# Side-chain choices in a minibinder against RsfS

The target is RsfS, the bacterial ribosomal silencing factor, which keeps the two ribosomal subunits from joining. The site combines strands, loops and a helical stretch, with aromatic and aliphatic side chains among polar and acidic groups.

Target sequence: MDTRSKATLIAETAKEKKAEDIVLVDVSKVSSFCDYFIVMTATNTRQVKAVSEEIEAKLEEEGIRLWHREGGRESNWVLLDFGNCVVHIFEPDARKFYDLESLWGDVPQEKLN

Starting minibinder, 93 residues: SAKELLKGFNKMSQMFVRFVALMVERIVGKGNPEFLRKLVRRAVKRAPKKAELVVDVLIEDLKELLAEVGDDKKIKEGIKVLKELKEEVKAAQ

Backbone model:
Amino acid sequence: MDTRSKATLIAETAKEKKAEDIVLVDVSKVSSFCDYFIVMTATNTRQVKAVSEEIEAKLEEEGIRLWHREGGRESNWVLLDFGNCVVHIFEPDARKFYDLESLWGDVPQEKLN
Amino acid sequence: SAKELLKGFNKMSQMFVRFVALMVERIVGKGNPEFLRKLVRRAVKRAPKKAELVVDVLIEDLKELLAEVGDDKKIKEGIKVLKELKEEVKAAQ
Repeated sequence: MDTRSKATLIAETAKEKKAEDIVLVDVSKVSSFCDYFIVMTATNTRQVKAVSEEIEAKLEEEGIRLWHREGGRESNWVLLDFGNCVVHIFEPDARKFYDLESLWGDVPQEKLN
Repeated sequence: SAKELLKGFNKMSQMFVRFVALMVERIVGKGNPEFLRKLVRRAVKRAPKKAELVVDVLIEDLKELLAEVGDDKKIKEGIKVLKELKEEVKAAQ
């Protein structure tokens, strides 16, 4: 599965679990670590957990393994590293505070609502 | 060590700083010092009361990487840039 199709699957899965404000951040020109960060909002820690678990399960069905995970069961921020795509799931206050979308400066961004 | 310095942050801030450290390693590998400076300046704004500690973690992380990989010019230059940023952060406080 190519990198863009992987990002699309992540976003579609997150929408099914009612994640909001899904943004694709294209860091491929400034990072060799990955091509995309996918940033999204879940309203509470239970939804953060549900979204993260569904994304992981859907990608595993496609043969795409999770490389690394940060954030626990009760986290208001979970990071899922799938290699060339890195997913960030935030509660609203954590998303606003860390503002990962602007961390990279003037890189391309696309809303995947 | 970078792990010991991270203990100076709460759990969420540790996660943020580890994320930044991973990104710094990759930017250094591409040899883009101007982008490195911009990224780190933005990153310390997310932990303004501990900006110097953020930079210390990044320096220690690159020193640990250098020890693992061996003599690497880009990693050494990255450490130099981060030391300059540390002084910039100290002067701003």

The binder met RsfS through its second and third helices. Helix 2 ran from target W77 and Y98 to the loop around target S32, while helix 3 lay against target L103 and W104. All structures and effects here were computed, and none was measured by experiment. Each variant was made from the best design up to that point, called the parent sequence, and compared with it.

## 1. L39F

The L39F mutant was predicted to bind RsfS more avidly than the starting design, and it became the parent sequence. Binder L39, in helix 3, had rested against target L103 and W104, and phenylalanine kept both partners. The larger ring probably filled this hydrophobic patch more completely. Contacts also shifted along helix 2, where binder F16 reached target L103 and binder R26 gained a backbone hydrogen bond to target S32, so the benefit may not have been purely local.

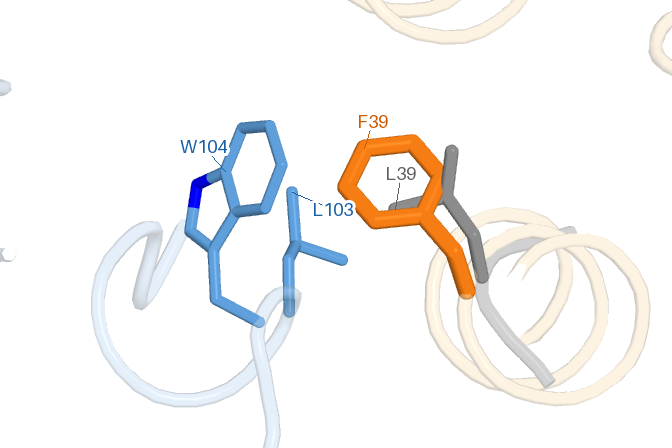
Binder edit L39F beside target L103 and W104, with the old side chain in gray, the new one in orange and target residues in blue. These views use one predicted model apiece and draw its polar contacts as dashes; a bond that most other predictions lack is treated as absent in the text.

## 2. S13D

Introduced into this binder, S13D was a predicted improvement for binding and was carried forward. The serine in helix 2 had only grazed target Y98, whereas aspartate formed a hydrogen bond with it. A carboxylate reaches farther than a serine hydroxyl and readily accepts a bond from tyrosine, which plausibly explains the gain. Binder M15 also recovered a contact with target L79.

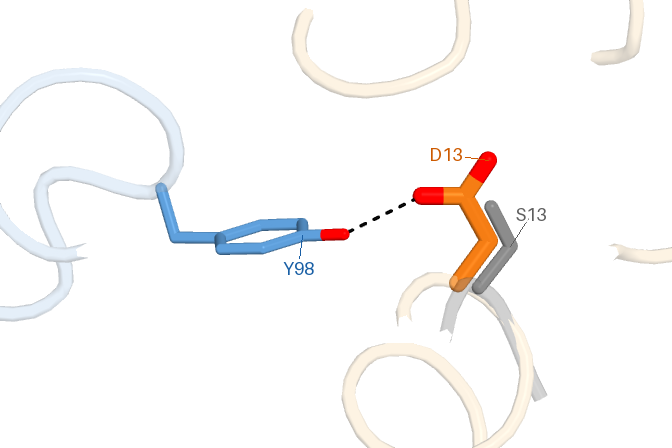
Binder edit S13D next to target Y98.

## 3. R46K

The binder bearing R46K performed like the parent sequence in the prediction, so arginine stayed. From helix 3, binder R46 had formed a salt bridge with target D99 and hydrogen bonds to target S102 and the backbone of target Y98 and D99. Lysine preserved all of these except the bond to the D99 backbone. Either long, positive side chain apparently suited this polar spot.

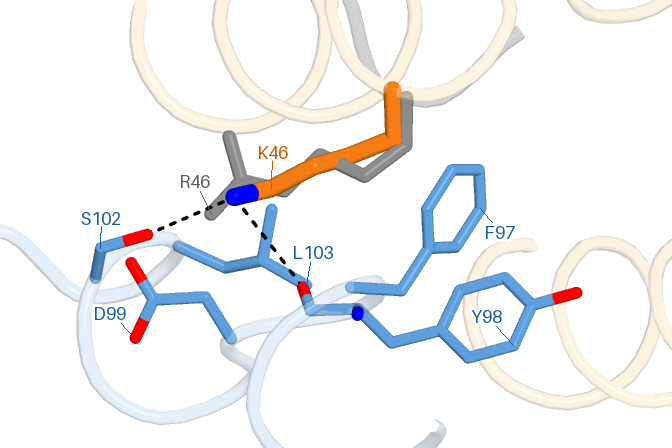
Binder edit R46K among target Y98, D99, S102 and L103.

## 4. F19L and F35G

The computed outcome of F19L with F35G was negative for binding, and neither was kept. Binder F19, in the middle of helix 2, had touched target F37, L79, H88 and L100, while leucine reached only target W77 and L100. In helix 3, glycine gave up the contacts of binder F35 with target V30 and W104. Lost hydrophobic burial and glycine's low helix propensity may both have contributed, but the two edits cannot be separated.

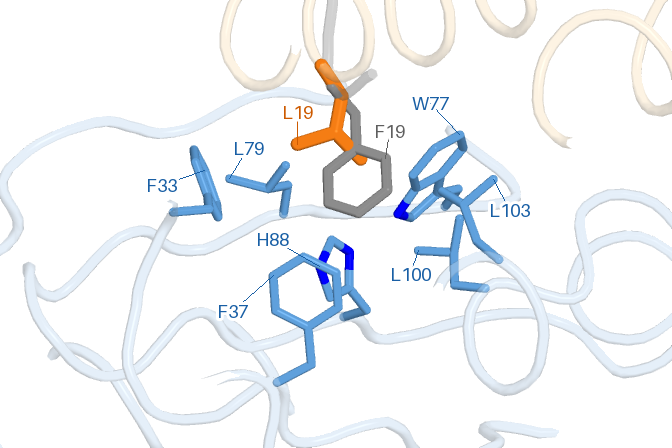
Binder edit F19L with target F37, W77, L79, H88 and L100.

## 5. R18Y and G29H

The mutant with R18Y and G29H was expected to bind about as well as the parent sequence, which was retained. Both edits were in helix 2. Tyrosine gave up the salt bridge from binder R18 to target E70, but lay against that glutamate and hydrogen-bonded to target H68. Binder G29 had scarcely reached target S32, whereas histidine bonded to it and touched target F33. The new contacts may have offset the lost charge pair.

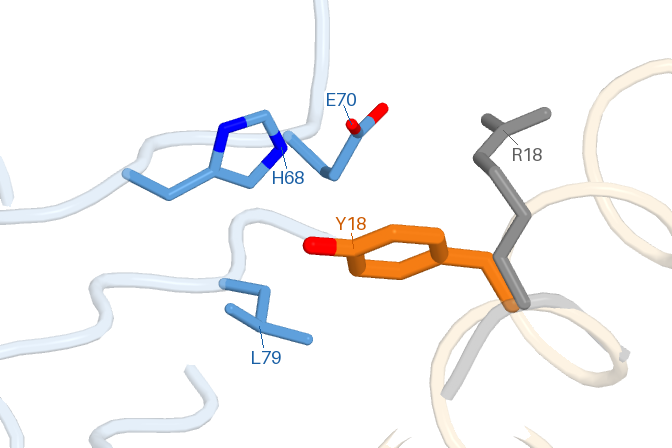
Binder edit R18Y near target H68, E70 and L79.

## 6. D13H

In this binder, D13H was a predicted setback for binding, so aspartate stayed. Histidine still hydrogen-bonded to target Y98 and added contact with target F97 and Y98, so the contacts alone do not explain the loss. One possibility is that the small, charged aspartate made the better hydrogen bond.

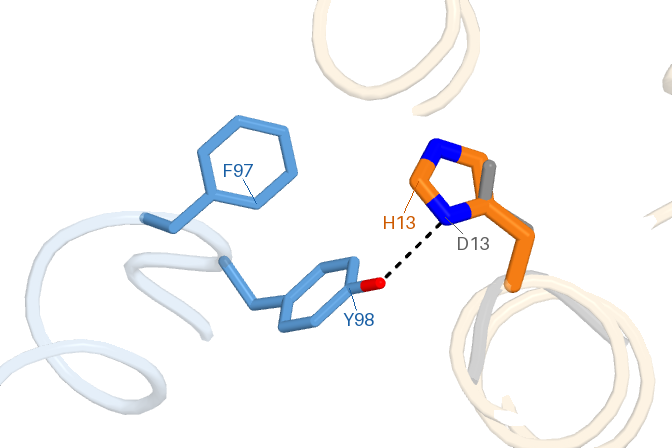
Binder edit D13H beside target F97 and Y98.

## 7. G29Y

The binder bearing G29Y roughly matched the parent sequence in modelled binding, and the edit was dropped. Where glycine had just brushed target S32, tyrosine leaned on target F33. An extra aromatic contact at this end of helix 2 seemed to be worth little, consistent with the flat result of the variant that carried histidine here.

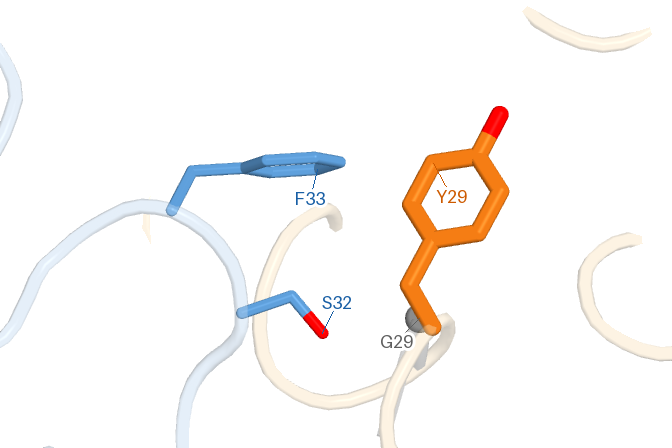
Binder edit G29Y by target S32 and F33.

## 8. K30L and R46M

Computed against the parent sequence, K30L with R46M came out negative for binding and was set aside. Binder K30, at the end of helix 2, had hydrogen-bonded to the backbone of target S28. Leucine stayed against that loop but could not make the bond. Methionine at binder position 46 touched target F97 and Y98, without arginine's salt bridge or hydrogen bonds. Both edits replaced a charged donor with a nonpolar group, and either could account for the loss.

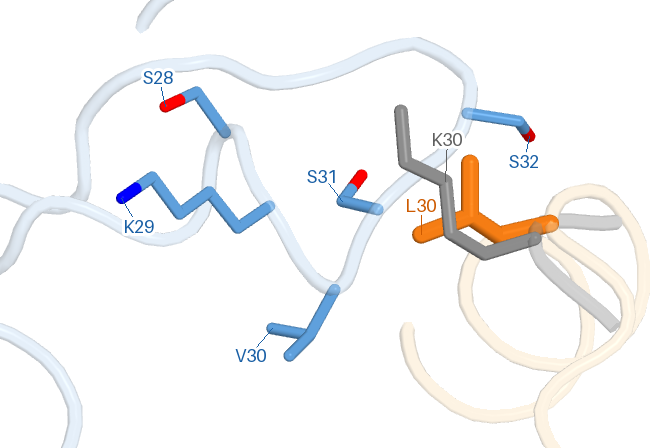
Binder edit K30L along the target loop from S28 to S32.

## 9. F19V and K30L

The mutant with F19V and K30L was predicted to bind less avidly than the parent sequence and was not kept. Valine at binder position 19 touched target W77 and L79 but fell short of target F37, H88 and L100. Leucine again lacked the bond to target S28, and binder M12, M15 and F16 also lost contacts. K30L had now appeared in two poorer variants, which casts suspicion on it without isolating its effect.

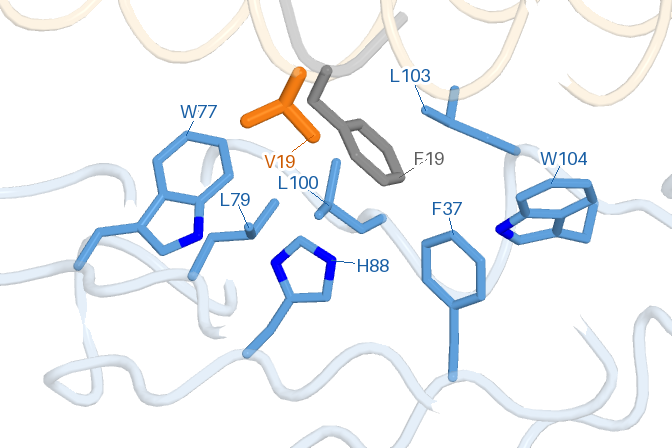
Binder edit F19V amid target F37, W77, L79, H88 and L100.

## 10. F19N and F35W

Introduced together, F19N and F35W were a setback for predicted binding, and the parent sequence stood. Asparagine at binder position 19 touched only target W77. Tryptophan at binder position 35 kept target V30 and W104 and extended to V107. Placing a polar amide in largely hydrophobic surroundings may have been costly, although the bulkier tryptophan could also have fitted poorly.

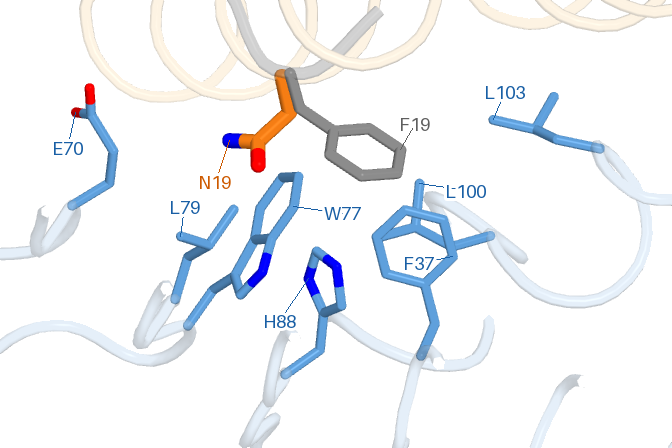
Binder edit F19N with target F37, W77, L79, H88 and L100.

## 11. M12F

The binder bearing M12F underperformed the parent sequence in the prediction, so methionine remained. Binder M12, early in helix 2, had nestled against target W77 and Y98. Phenylalanine kept both and added target N76 and A94, so the contacts offer no clear reason for the decline. A rigid ring may have settled between the target's aromatics less comfortably than an aliphatic chain.

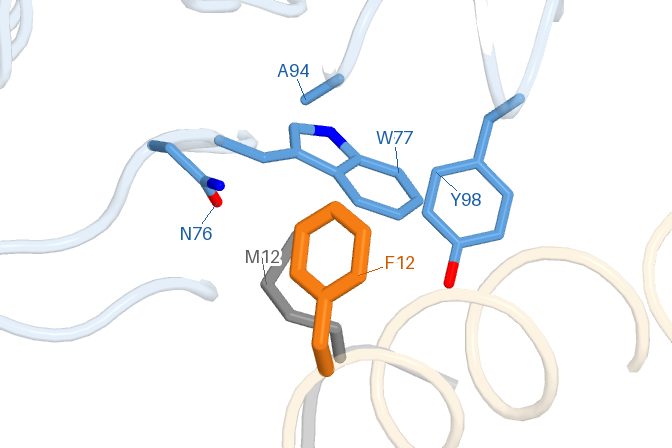
Binder edit M12F among target N76, W77, A94 and Y98.

## 12. R26G

The computed outcome of R26G was positive for binding, and this variant became the parent sequence. Removing the arginine from helix 2 sacrificed a salt bridge with target D81 and a contact with target C34, but the backbone hydrogen bonds to target S32 survived. Binder L22 and M23 both gained contact with target F33. Losing the long side chain may have let the helix sit more snugly against the loop, outweighing the salt bridge.

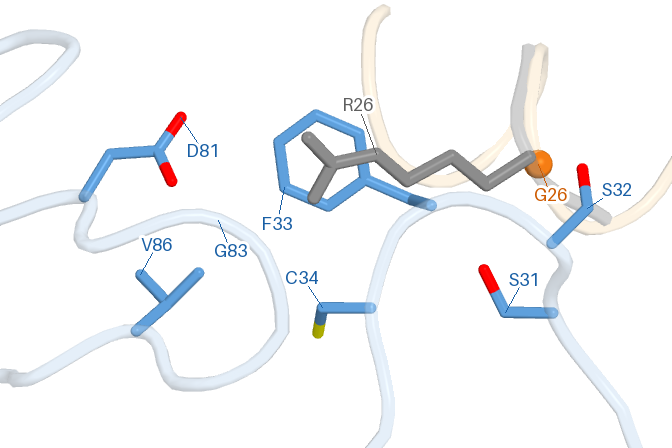
Binder edit R26G near target S32, F33, C34 and D81.

## 13. M15N and R42Y

The mutant with M15N and R42Y was expected to bind far less avidly than the parent sequence and was discarded. Binder M15, in helix 2, had lain across target E70, W77 and V78. Binder R42, in helix 3, had touched target L103 and hydrogen-bonded to its backbone. The variant could not be placed reliably on the target, so its contacts are unknown. Losing methionine's nonpolar surface, arginine's hydrogen bond or both could have been responsible.

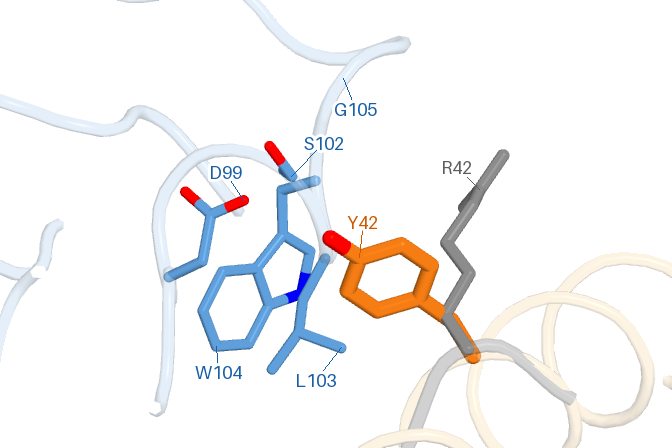
Binder edit R42Y with target S102, L103, W104 and G105.

## 14. F19V and L22K

Introduced together, F19V and L22K were a predicted improvement for binding, and both were carried forward. Valine traded the contacts of binder F19 with target F37, H88 and L100 for target W77. One turn along helix 2, lysine touched target F33 as leucine had. Other contacts thinned, so the gain has no evident explanation at the interface. F19V had fared worse alongside K30L and before R26G, which suggests that the partner edit or the background made the difference.

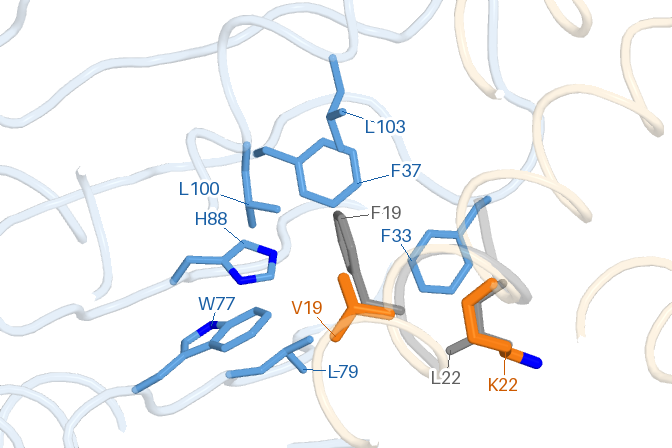
Binder edits F19V and L22K with target F33, F37, W77, H88 and L100.

## 15. M23R

The binder bearing M23R fell far below the parent sequence in predicted binding and was rejected. Binder M23, in helix 2, had sat against target F37 and W104. Arginine kept the tryptophan and formed a salt bridge with target D106, but left the phenylalanine. Binder G26 also lost its hydrogen bonds to target S32, and binder I27 came away from target W104. A charge in this hydrophobic patch probably unseated the neighbouring stretch of helix.

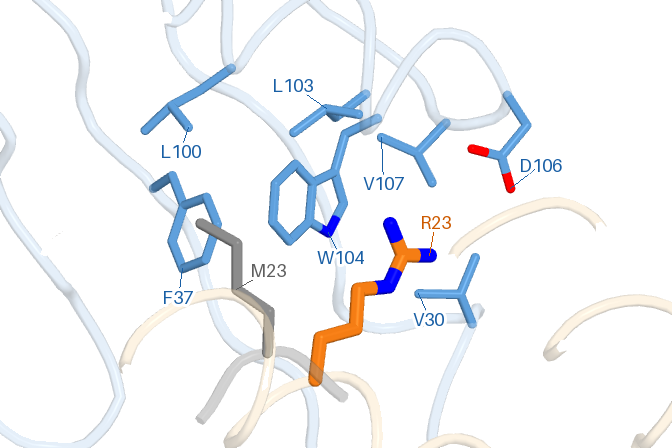
Binder edit M23R beside target F37, W104 and D106.

## 16. M12L

Computed against the parent sequence, M12L was flat for binding and was not adopted. Leucine held on to target W77 and Y98 and lost only methionine's contact with target N76. Taken with M12F, this suggests that a medium-sized aliphatic side chain was enough here, and that reaching the asparagine mattered little.

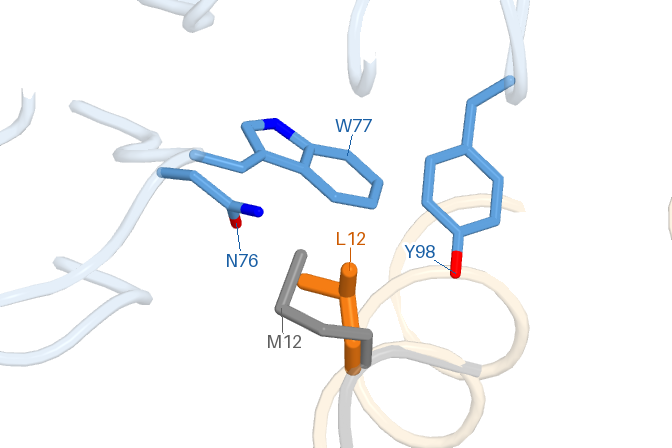
Binder edit M12L next to target N76, W77 and Y98.

## 17. R18E

The R18E mutant was predicted to bind much less avidly than the parent sequence, so arginine stayed. The edit replaced the salt bridge from binder R18 to target E70 with two negative charges close together. Since the earlier variant with a neutral tyrosine here had held level, repulsion probably added substantially to the cost of losing the bridge.

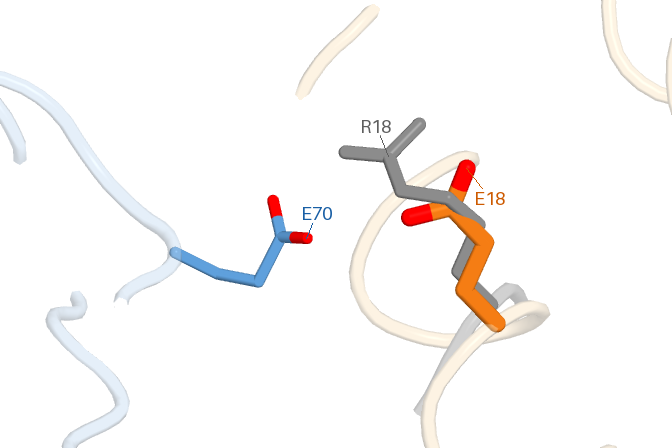
Binder edit R18E facing target E70.

## 18. R46K

Introduced into the updated parent sequence, R46K was again neutral for predicted binding and was left out. This time lysine lost the hydrogen bonds to target S102 and the target backbone, keeping the salt bridge with target D99 and contact with target Y98. That points to the charge pair as the more important part of arginine's role.

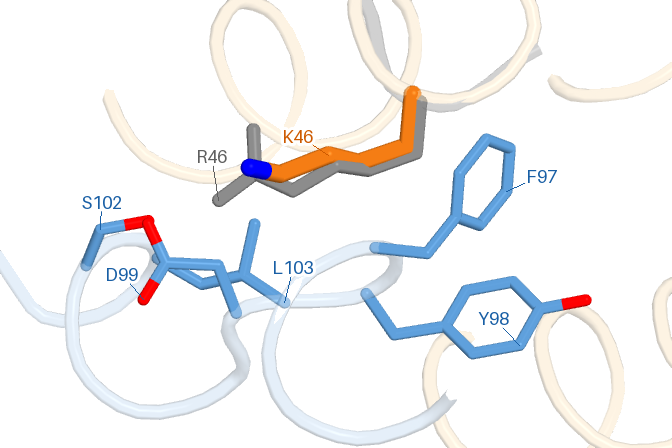
Binder edit R46K with target Y98, D99 and S102.

## 19. R18P

The binder bearing R18P underperformed the parent sequence in modelled binding and was not kept. Proline made no lasting contact with RsfS, so the salt bridge to target E70 disappeared. Binder F16 also lost target L100 and binder R46 lost its bridge to target D99, although binder R42 gained one with target D106. Proline lacks the backbone NH that a helix relies on, and a distortion of helix 2 could explain these distant shifts.

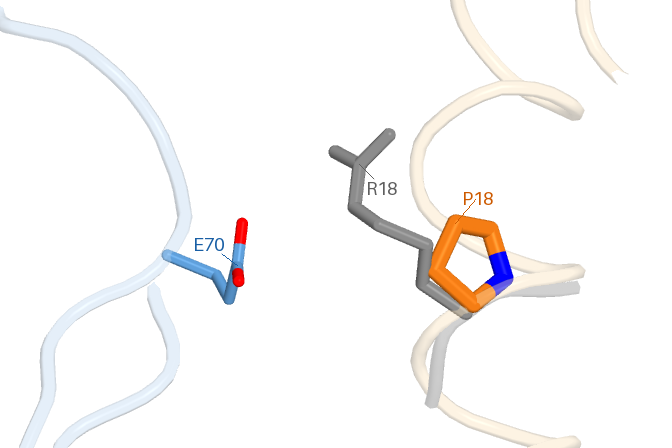
Binder edit R18P near target E70.

## The best design

Variant 14 was the best overall, with predicted binding far better than that of the starting design and a confidently modelled interface. It carried S13D, F19V, L22K, R26G and L39F.

Final sequence: SAKELLKGFNKMDQMFVRVVAKMVEGIVGKGNPEFLRKFVRRAVKRAPKKAELVVDVLIEDLKELLAEVGDDKKIKEGIKVLKELKEEVKAAQ

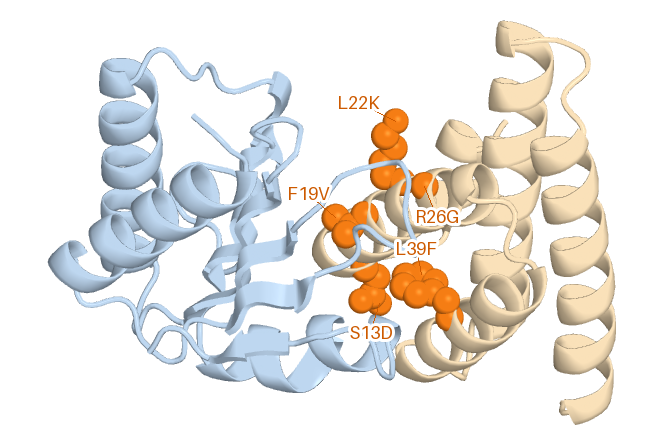
The final complex, with RsfS in pale blue, the binder in pale orange and the side chains that differ from the start as orange spheres.

## What RsfS wants from a binder

The predictions favored a hydrophobic centre built from both helices. Binder M12, M15, F16 and V19 covered the region around target W77 and Y98, while binder M23, I27, F35 and F39 gathered around target W104. Within the binder, position 39 preferred phenylalanine to leucine, and position 12 preferred methionine or leucine to phenylalanine. Valine served at position 19 in the company of K22 and G26.

Around that centre, the predictions favored matched polar partners: aspartate at binder position 13 for target Y98, arginine at 18 for target E70, and arginine or lysine at 46 for target D99. Glycine beat arginine at binder position 26, where the backbone bonded to target S32. Binder K30 and R42 donated hydrogen bonds to the target backbone and look worth keeping, although they, like binder M15 and F35, were only changed in paired edits.

The models argued most strongly against a negative charge at binder position 18, arginine at 23, and M15N combined with R42Y. They also disfavored proline at 18 and histidine at 13. Extra contacts often brought no predicted gain, so side chains are better chosen for how their size and charge suit the patch of RsfS they face.